# A minibinder against Varroa coiled-coil-helix-coiled-coil-helix domain-containing protein 7

The binder covered a mostly helical surface of Varroa coiled-coil-helix-coiled-coil-helix domain-containing protein 7, where exposed hydrophobic side chains lay among arginines and lysines. All structures and binding outcomes described here were computed, not measured.

Target sequence: MSKSNMRKDQNENNPCLREQEISLKCLEQNGYDKDKCGLQFLNYKRCKVFWTRVIRDRQSRGISPDLPPIEERARAKEEYLNIFGLH

Starting 90-residue binder: GEEDYANETDEQFRARQFEKEGKIFAEQAEKRVAKYKKRKKAEAKAAGELSEEAEAAIEKEAEEVIEAILLKFSDYSKLYLIKNGIIKAN

Predicted complex (target, then binder):
Amino acid sequence: MSKSNMRKDQNENNPCLREQEISLKCLEQNGYDKDKCGLQFLNYKRCKVFWTRVIRDRQSRGISPDLPPIEERARAKEEYLNIFGLH
Amino acid sequence: GEEDYANETDEQFRARQFEKEGKIFAEQAEKRVAKYKKRKKAEAKAAGELSEEAEAAIEKEAEEVIEAILLKFSDYSKLYLIKNGIIKAN
Repeated sequence: MSKSNMRKDQNENNPCLREQEISLKCLEQNGYDKDKCGLQFLNYKRCKVFWTRVIRDRQSRGISPDLPPIEERARAKEEYLNIFGLH
Repeated sequence: GEEDYANETDEQFRARQFEKEGKIFAEQAEKRVAKYKKRKKAEAKAAGELSEEAEAAIEKEAEEVIEAILLKFSDYSKLYLIKNGIIKAN
């Protein structure tokens, strides 16, 4: 696999890739019955909203990169849970 | 008001929507746990096995099942479940 394909890894650009995959797997396992996957859809949406808020905050503070790199995401998540008052 | 424009910043709007959606997630998780318990109790009753001990076992099993399911979910969703008493805090 080329280095360019590794750099285009969706995980690096999508902090919610796992949550998206969980939602898709739920649909596959339940015959694409959306009513059975509401928790997975909400979990994916909540992940997306959380990281949008993180990105916007970093933009407002002039921090780069806007989306924390993979290795910093665990720490950034804990920091922003505290900042957003989500304990 | 004298201010006809939205009083809310974009961040305040996102925070409010995040809170609203978190409550919906917790409600749906609670509903799923309740459905699981109801089904397991009905199965035990049909088998002639429903007792105080069986009900207590079903309650404990439901807690383990929801926690196992929630290992797949994001931490920020789990925090709402703890706040609403659906799963235990450590």

The binder's first helix ran from target Arg53 and Arg56, past Arg46, to Leu39 and Leu42. A binder loop around positions 72 to 77 met target Asn43 and its neighbours. Each round mutated the parent sequence, meaning the best design up to that point, and was judged against it.

## The first helix and the target's arginines

Given F18E/K72W in round 1, the model expected diminished binding. Binder Phe18 had rested against target Arg46, Val49, Phe50 and Leu86, whereas Glu18 only grazed Lys48. The binder adopted another pose, with position 72 trading a backbone hydrogen bond to target Arg18 for packing against Leu27, Lys34, Cys37 and Phe41. Either mutation could have driven the move.

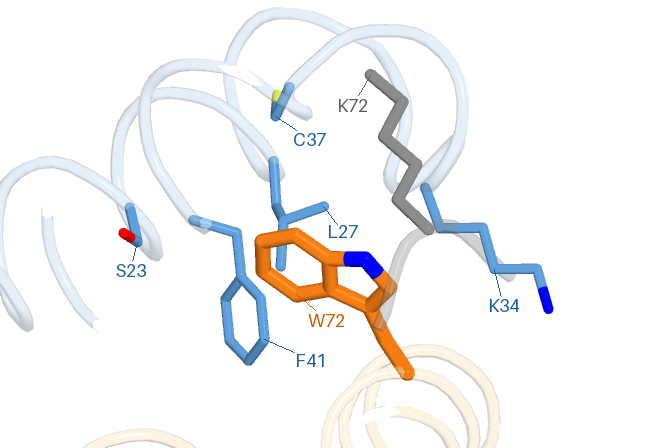
K72W near target Leu27, Lys34, Cys37 and Phe41, with the old binder laid onto the new pose, the old side chain gray, the new one orange and target residues blue. In every panel, a dashed line is a polar contact in that particular model; some don't hold up in repeat predictions, and the text doesn't count them.

With R14K/A15V in round 2, the complex was predicted to be far less stable. Binder Arg14 had lain against target Arg53 and Arg56 despite their shared charge, while Ala15 hardly reached Arg53. The variant could not be placed reliably, leaving the cause unclear.

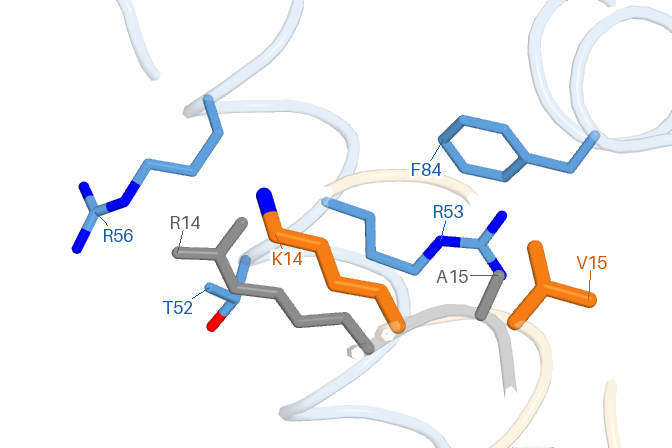
R14K/A15V laid onto the earlier pose, beside target Arg53 and Arg56.

Round 3, E11F/F73H/Y80W, brought a large loss of predicted affinity and no dependable pose. Phenylalanine could not preserve binder Glu11's salt bridge to target Arg53, and histidine may have replaced Phe73 poorly against target Leu39, Gln40 and Asn43. Binder Tyr80 had only brushed target Arg46.

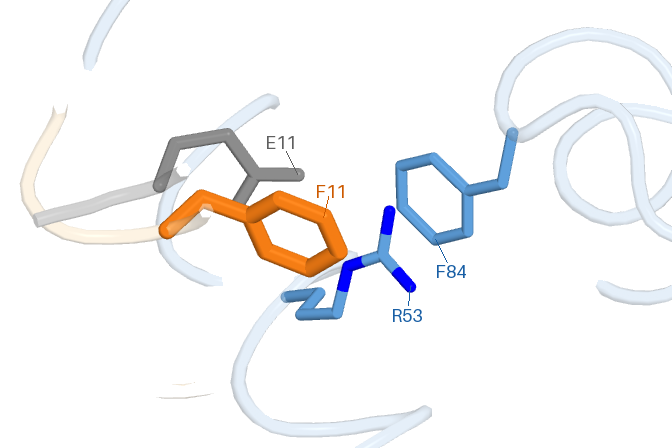
E11F laid onto the earlier pose, near target Arg53 and Phe84.

Given E11I/S77G in round 4, the model expected greatly diminished binding. The mutations removed the side chains that formed a salt bridge with target Arg53 and hydrogen bonds with Asn43 and Arg46. No trustworthy pose emerged, and either polar loss may have mattered.

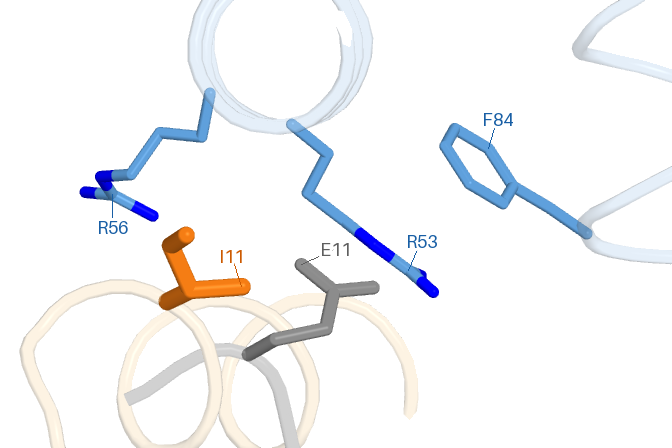
E11I with target Arg53, Arg56 and Phe84.

## The loop at target Asn43 and the neighbouring helices

Once the binder acquired L71G/F73T in round 5, the modelled complex was more stable, and both mutations were kept. Binder Phe73 had contacted target Leu39, Gln40 and Asn43. Thr73 instead met Arg18, Glu19 and Ile22 and made backbone and side-chain hydrogen bonds with Asn43, suggesting that a small hydroxyl residue suited this largely polar patch. Binder position 71 had no lasting contact before or after, though glycine may have helped the loop turn.

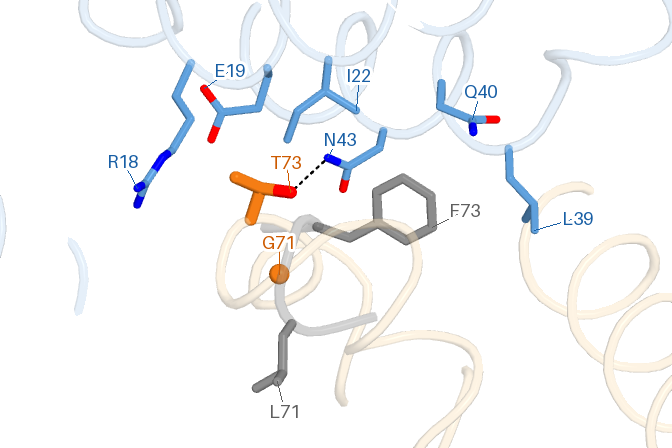
L71G/F73T with target Arg18, Glu19, Ile22 and Asn43.

Round 6, F18M/L70I, sharply lowered predicted affinity and left the pose uncertain. Flexible methionine replaced the ring lying against target Arg46, Val49, Phe50 and Leu86, while beta-branched isoleucine replaced the leucine against Gln40 and Asn43. Hydrophobic character alone was apparently insufficient at one or both sites.

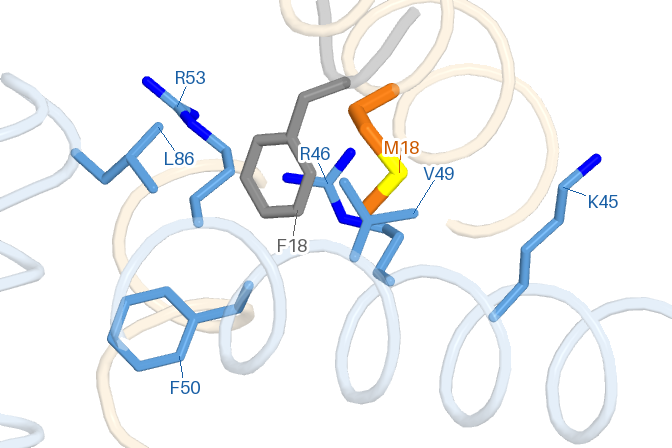
F18M laid onto the earlier pose, among target Arg46, Val49, Phe50 and Leu86.

Given R14Q/T73G in round 7, the model expected roughly unaltered binding, so the parent sequence stayed. Binder Gln14 retained packing with target Thr52 and Arg53 without putting a positive charge near Arg56. Binder Gly73 exchanged threonine's contacts for a backbone hydrogen bond to target Lys77. Elsewhere, new contacts formed while salt bridges to target Lys45 and Lys77 disappeared, so gains and losses may have cancelled.

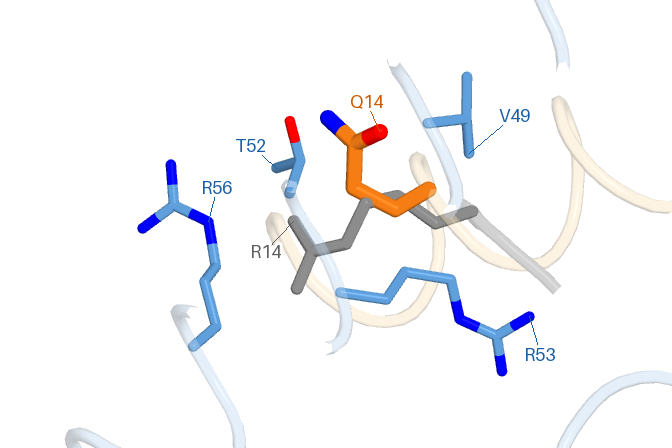
R14Q beside target Thr52, Arg53 and Arg56.

## The middle of the interface, around target Lys45 and Arg46

With E21N/L79K/Y80F in round 8, the computed complex was much less stable and had no reliable geometry. Binder Glu21 had formed a salt bridge with target Lys45, while binder Leu79 and Tyr80 had leaned on target Leu86 and Arg46, respectively. Putting lysine at a hydrophobic contact was one plausible cost.

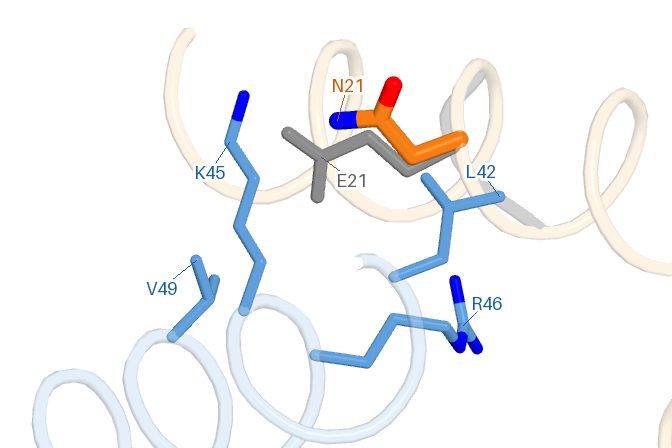
E21N laid onto the earlier pose, near target Leu42, Lys45 and Arg46.

Round 9, F18M/E21L/I69Y, gave a large drop in predicted affinity. It removed the ring beside target Phe50 and the charge paired with Lys45, and enlarged a side chain that had only skimmed target Ile22 and Gln40. No credible pose was available to distinguish these effects.

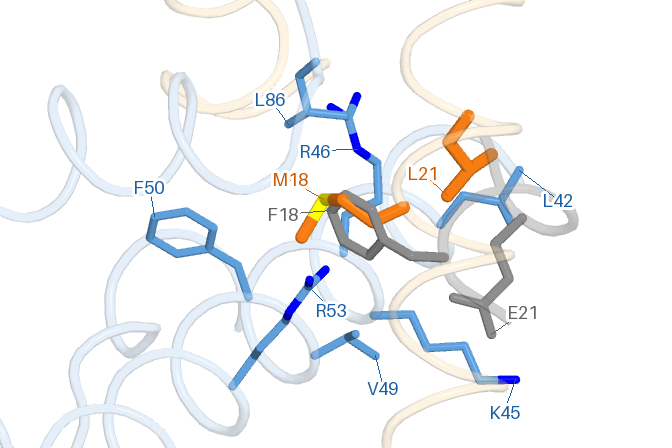
F18M/E21L with target Lys45, Arg46, Val49 and Phe50.

Given E21D/E27K/Y80F in round 10, the model expected improved binding, and all three entered the parent sequence. The shorter binder Asp21 kept the salt bridge to target Lys45 and added packing against Leu42. Binder Phe80 touched target Arg46 more lightly than tyrosine had, and position 27 remained without a persistent contact. A closer fit at position 21 was a possible explanation, but was not isolated.

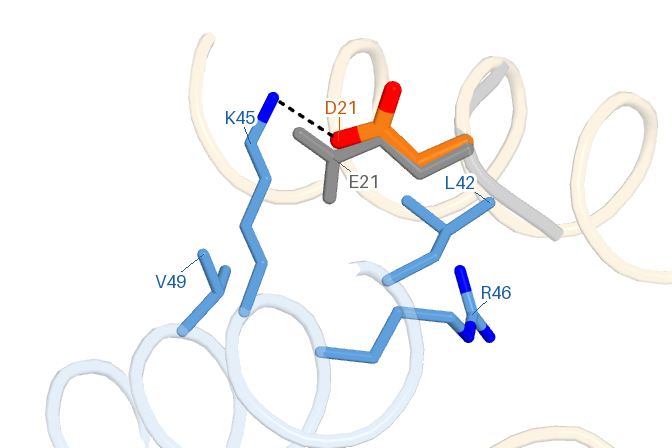
E21D beside target Leu42 and Lys45.

With Q17Y/F18I in round 11, the complex was predicted to be less stable. Binder Ile18 kept only target Leu86 among phenylalanine's partners, while Tyr17, at a previously unengaged position, reached target Arg46, Val49 and Leu86. The pose shifted, and binder Glu11 and Arg14 lost their hold on target Arg53. An aromatic ring next door seemed an incomplete substitute.

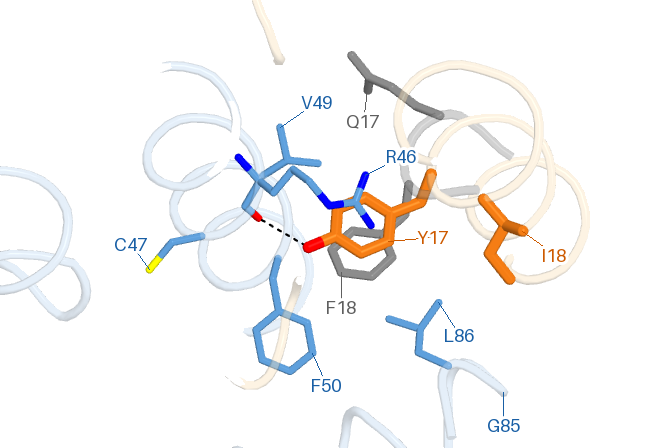
Q17Y/F18I near target Arg46, Val49 and Leu86, with the old binder laid onto the new pose.

Round 12, E11T/D21M/L79E, caused a steep loss of predicted affinity. Binder Thr11 no longer held target Arg53, and Met21 lay along target Lys45, Arg46 and Val49 without aspartate's salt bridge. Binder Glu79 left target Leu86 and scarcely reached Leu81. The added packing apparently could not offset these losses.

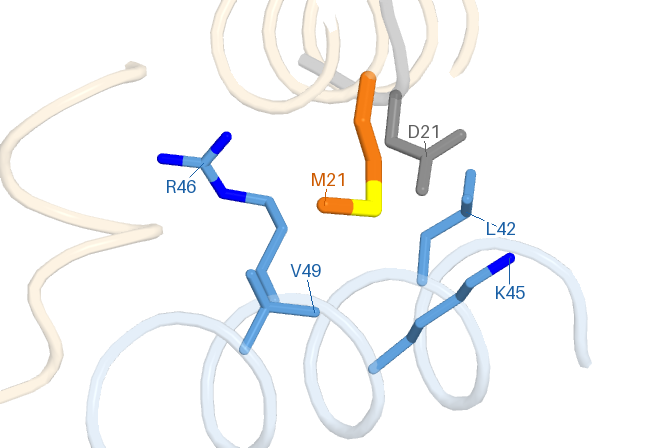
D21M with target Lys45, Arg46 and Val49.

Given D21N/Q28L in round 13, the model expected improved binding, and the pair was carried forward. Binder Asn21 stayed against target Leu42 but exchanged the Lys45 salt bridge for a hydrogen bond to Arg46. Binder Leu28 gave up glutamine's hydrogen bond to the target Leu39 backbone and covered Gly38 and Leu39, plausibly a good nonpolar match. Binder Phe25 also gained contact with target Asn43, as did binder Leu70 with target Leu39.

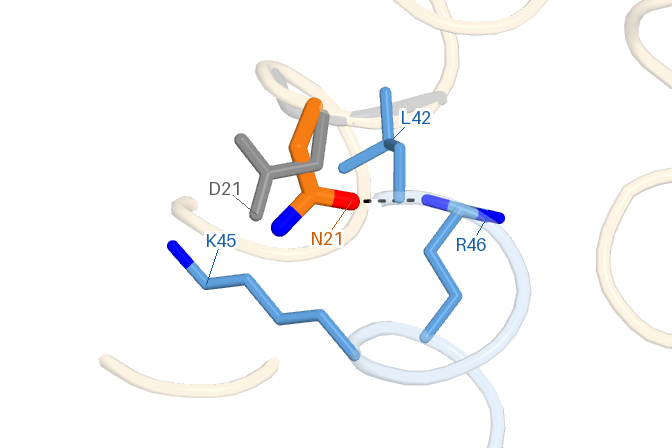
D21N with target Leu42, Lys45 and Arg46.

When the binder acquired F18D/N21F/L28K in round 14, the modelled complex became less stable. Binder Asp18 formed a salt bridge with target Arg46 but lost the ring's broad packing. Binder Phe21 lay against target Leu42, Lys45 and Arg46 without asparagine's hydrogen bond, and Lys28 extended its position's contacts to target Leu42. Binder Phe25 lost target Asn43 and Arg46, perhaps adding to the cost.

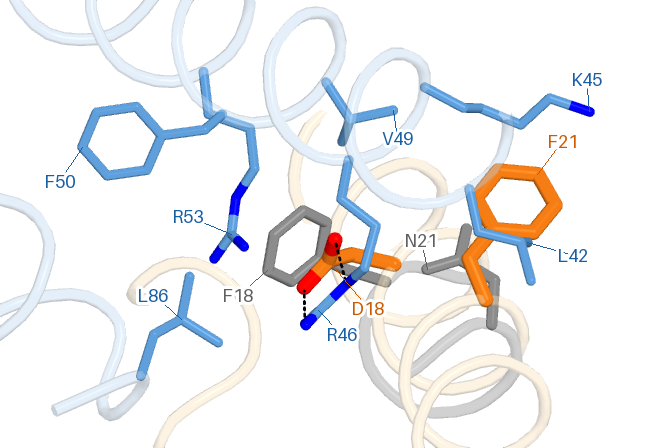
F18D/N21F among target Leu42, Lys45, Arg46 and Phe50.

## The patch around target Leu39 and Gln40

Round 15, F25Y/L79Q, produced a large predicted affinity loss. Binder Phe25 had spanned target Leu39, Leu42, Asn43 and Arg46, but Tyr25 met only Gly38 and Leu39, in a different pose. Binder Gln79 lost leucine's contact with target Leu86. Added polarity may have been unwelcome at either site.

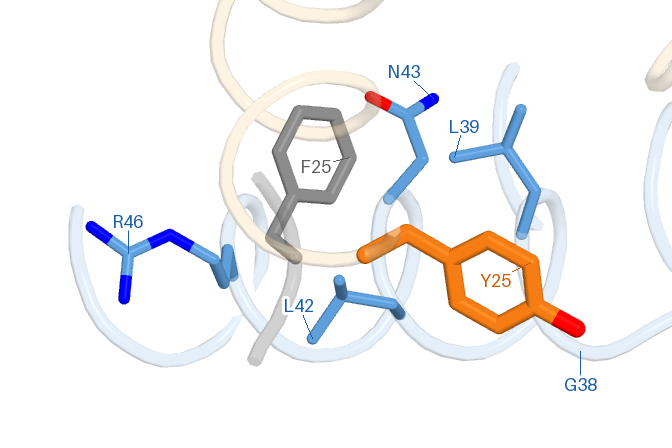
F25Y with target Gly38, Leu39, Leu42, Asn43 and Arg46.

Given F25I/L70I in round 16, the model expected much weaker binding and found no convincing pose. Both original binder residues had pressed against target Leu39 and Asn43. Isoleucine, which branches close to the backbone, may have fitted this shared surface poorly.

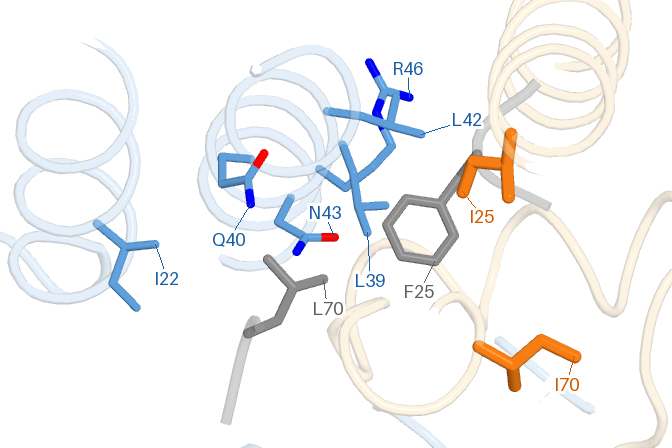
F25I/L70I around target Leu39, Gln40, Leu42 and Asn43.

With L70F/K72Q/S74T in round 17, the complex was computed to be far less stable. Binder Phe70 lost leucine's contacts with target Leu39, Gln40 and Asn43, while position 72 remained marginal. Binder Thr74 gained hydrogen bonds to target Glu19 and Asn43, but binder Asn21 and Phe25 both let go of target Arg46. The central losses probably outweighed the loop's gains.

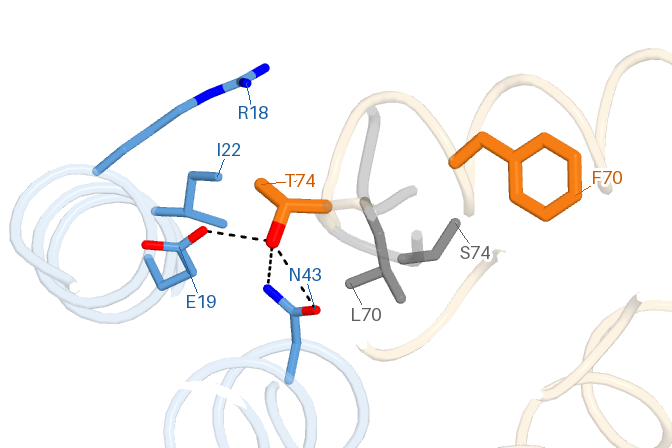
L70F/S74T near target Arg18, Glu19 and Asn43, with the old binder laid onto the new pose.

Round 18, I69F/L70F/F80D, greatly reduced predicted affinity, with no reliable placement. Two bulky rings replaced aliphatic side chains that had both met target Gln40, possibly crowding it. Binder Phe80 had made only glancing contact with target Arg46, so aspartate's role was unclear.

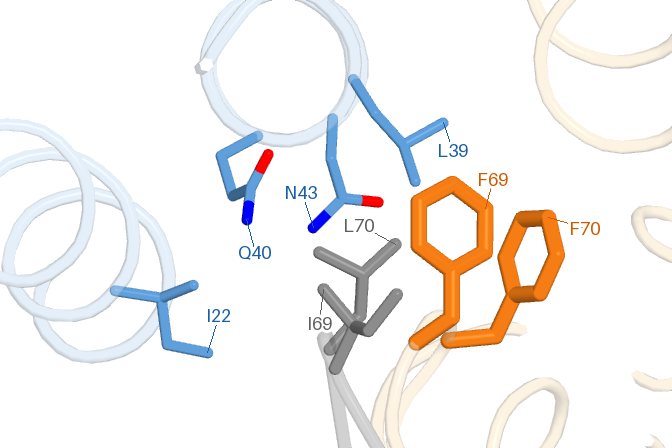
I69F/L70F laid onto the earlier pose, near target Leu39, Gln40 and Asn43.

Given G22Y/F25I in round 19, the model expected severely diminished binding. Binder Ile25 retained only target Leu42, and Tyr22 found no lasting partner where glycine had grazed target Arg46. The pose shifted, adding loop contacts but breaking binder Glu11's salt bridge to target Arg53. Either lost ring packing or added bulk could have been responsible.

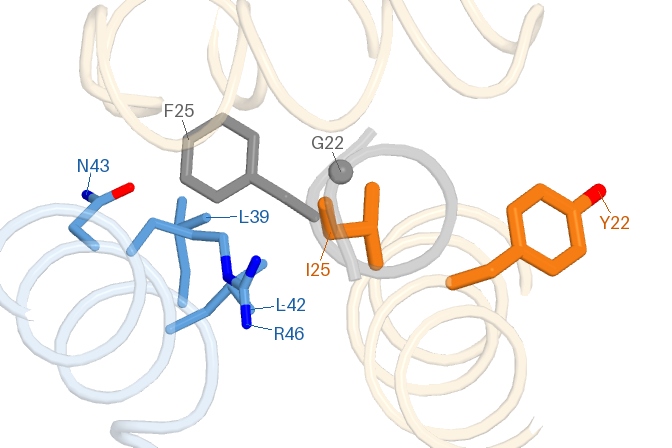
G22Y/F25I with target Leu39, Leu42, Asn43 and Arg46.

## The whole interface

The best design came from round 13 and carried E21N/E27K/Q28L/L71G/F73T/Y80F. Its predicted binding was far better than the starting binder's, and its interface was modelled with confidence.

Final sequence: GEEDYANETDEQFRARQFEKNGKIFAKLAEKRVAKYKKRKKAEAKAAGELSEEAEAAIEKEAEEVIEAILGKTSDYSKLFLIKNGIIKAN

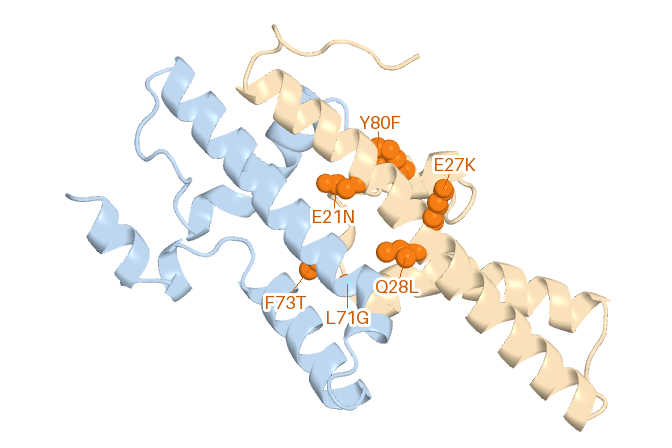
The final complex, with the target pale blue, the binder pale orange and side chains that differ from the start as orange spheres.

Every round combined mutations, so preferences at single positions remained inferences. The predictions favored a nonpolar core of binder Phe18, Phe25 and Leu70, covering the target from Leu39 through Arg46 to Phe50. Binder Leu28 and Leu79 flanked it, against target Leu39 and Leu86, respectively.

Around that core, they favored polar partners: binder Glu11 and Asp75 for target Arg53 and Lys77, binder Thr73 for target Asn43, and binder Asn21 and Ser77 for target Arg46. Position 21 did not need a negative charge, at least alongside Leu28. Binder Tyr76 contacted target Cys47, Phe50 and Trp51 but, like Asp75, was never varied.

The predictions argued against replacing binder Phe18, Phe25 or Leu70, even with other hydrophobic residues, against removing the acid at position 11, and against putting a polar or charged side chain at position 79.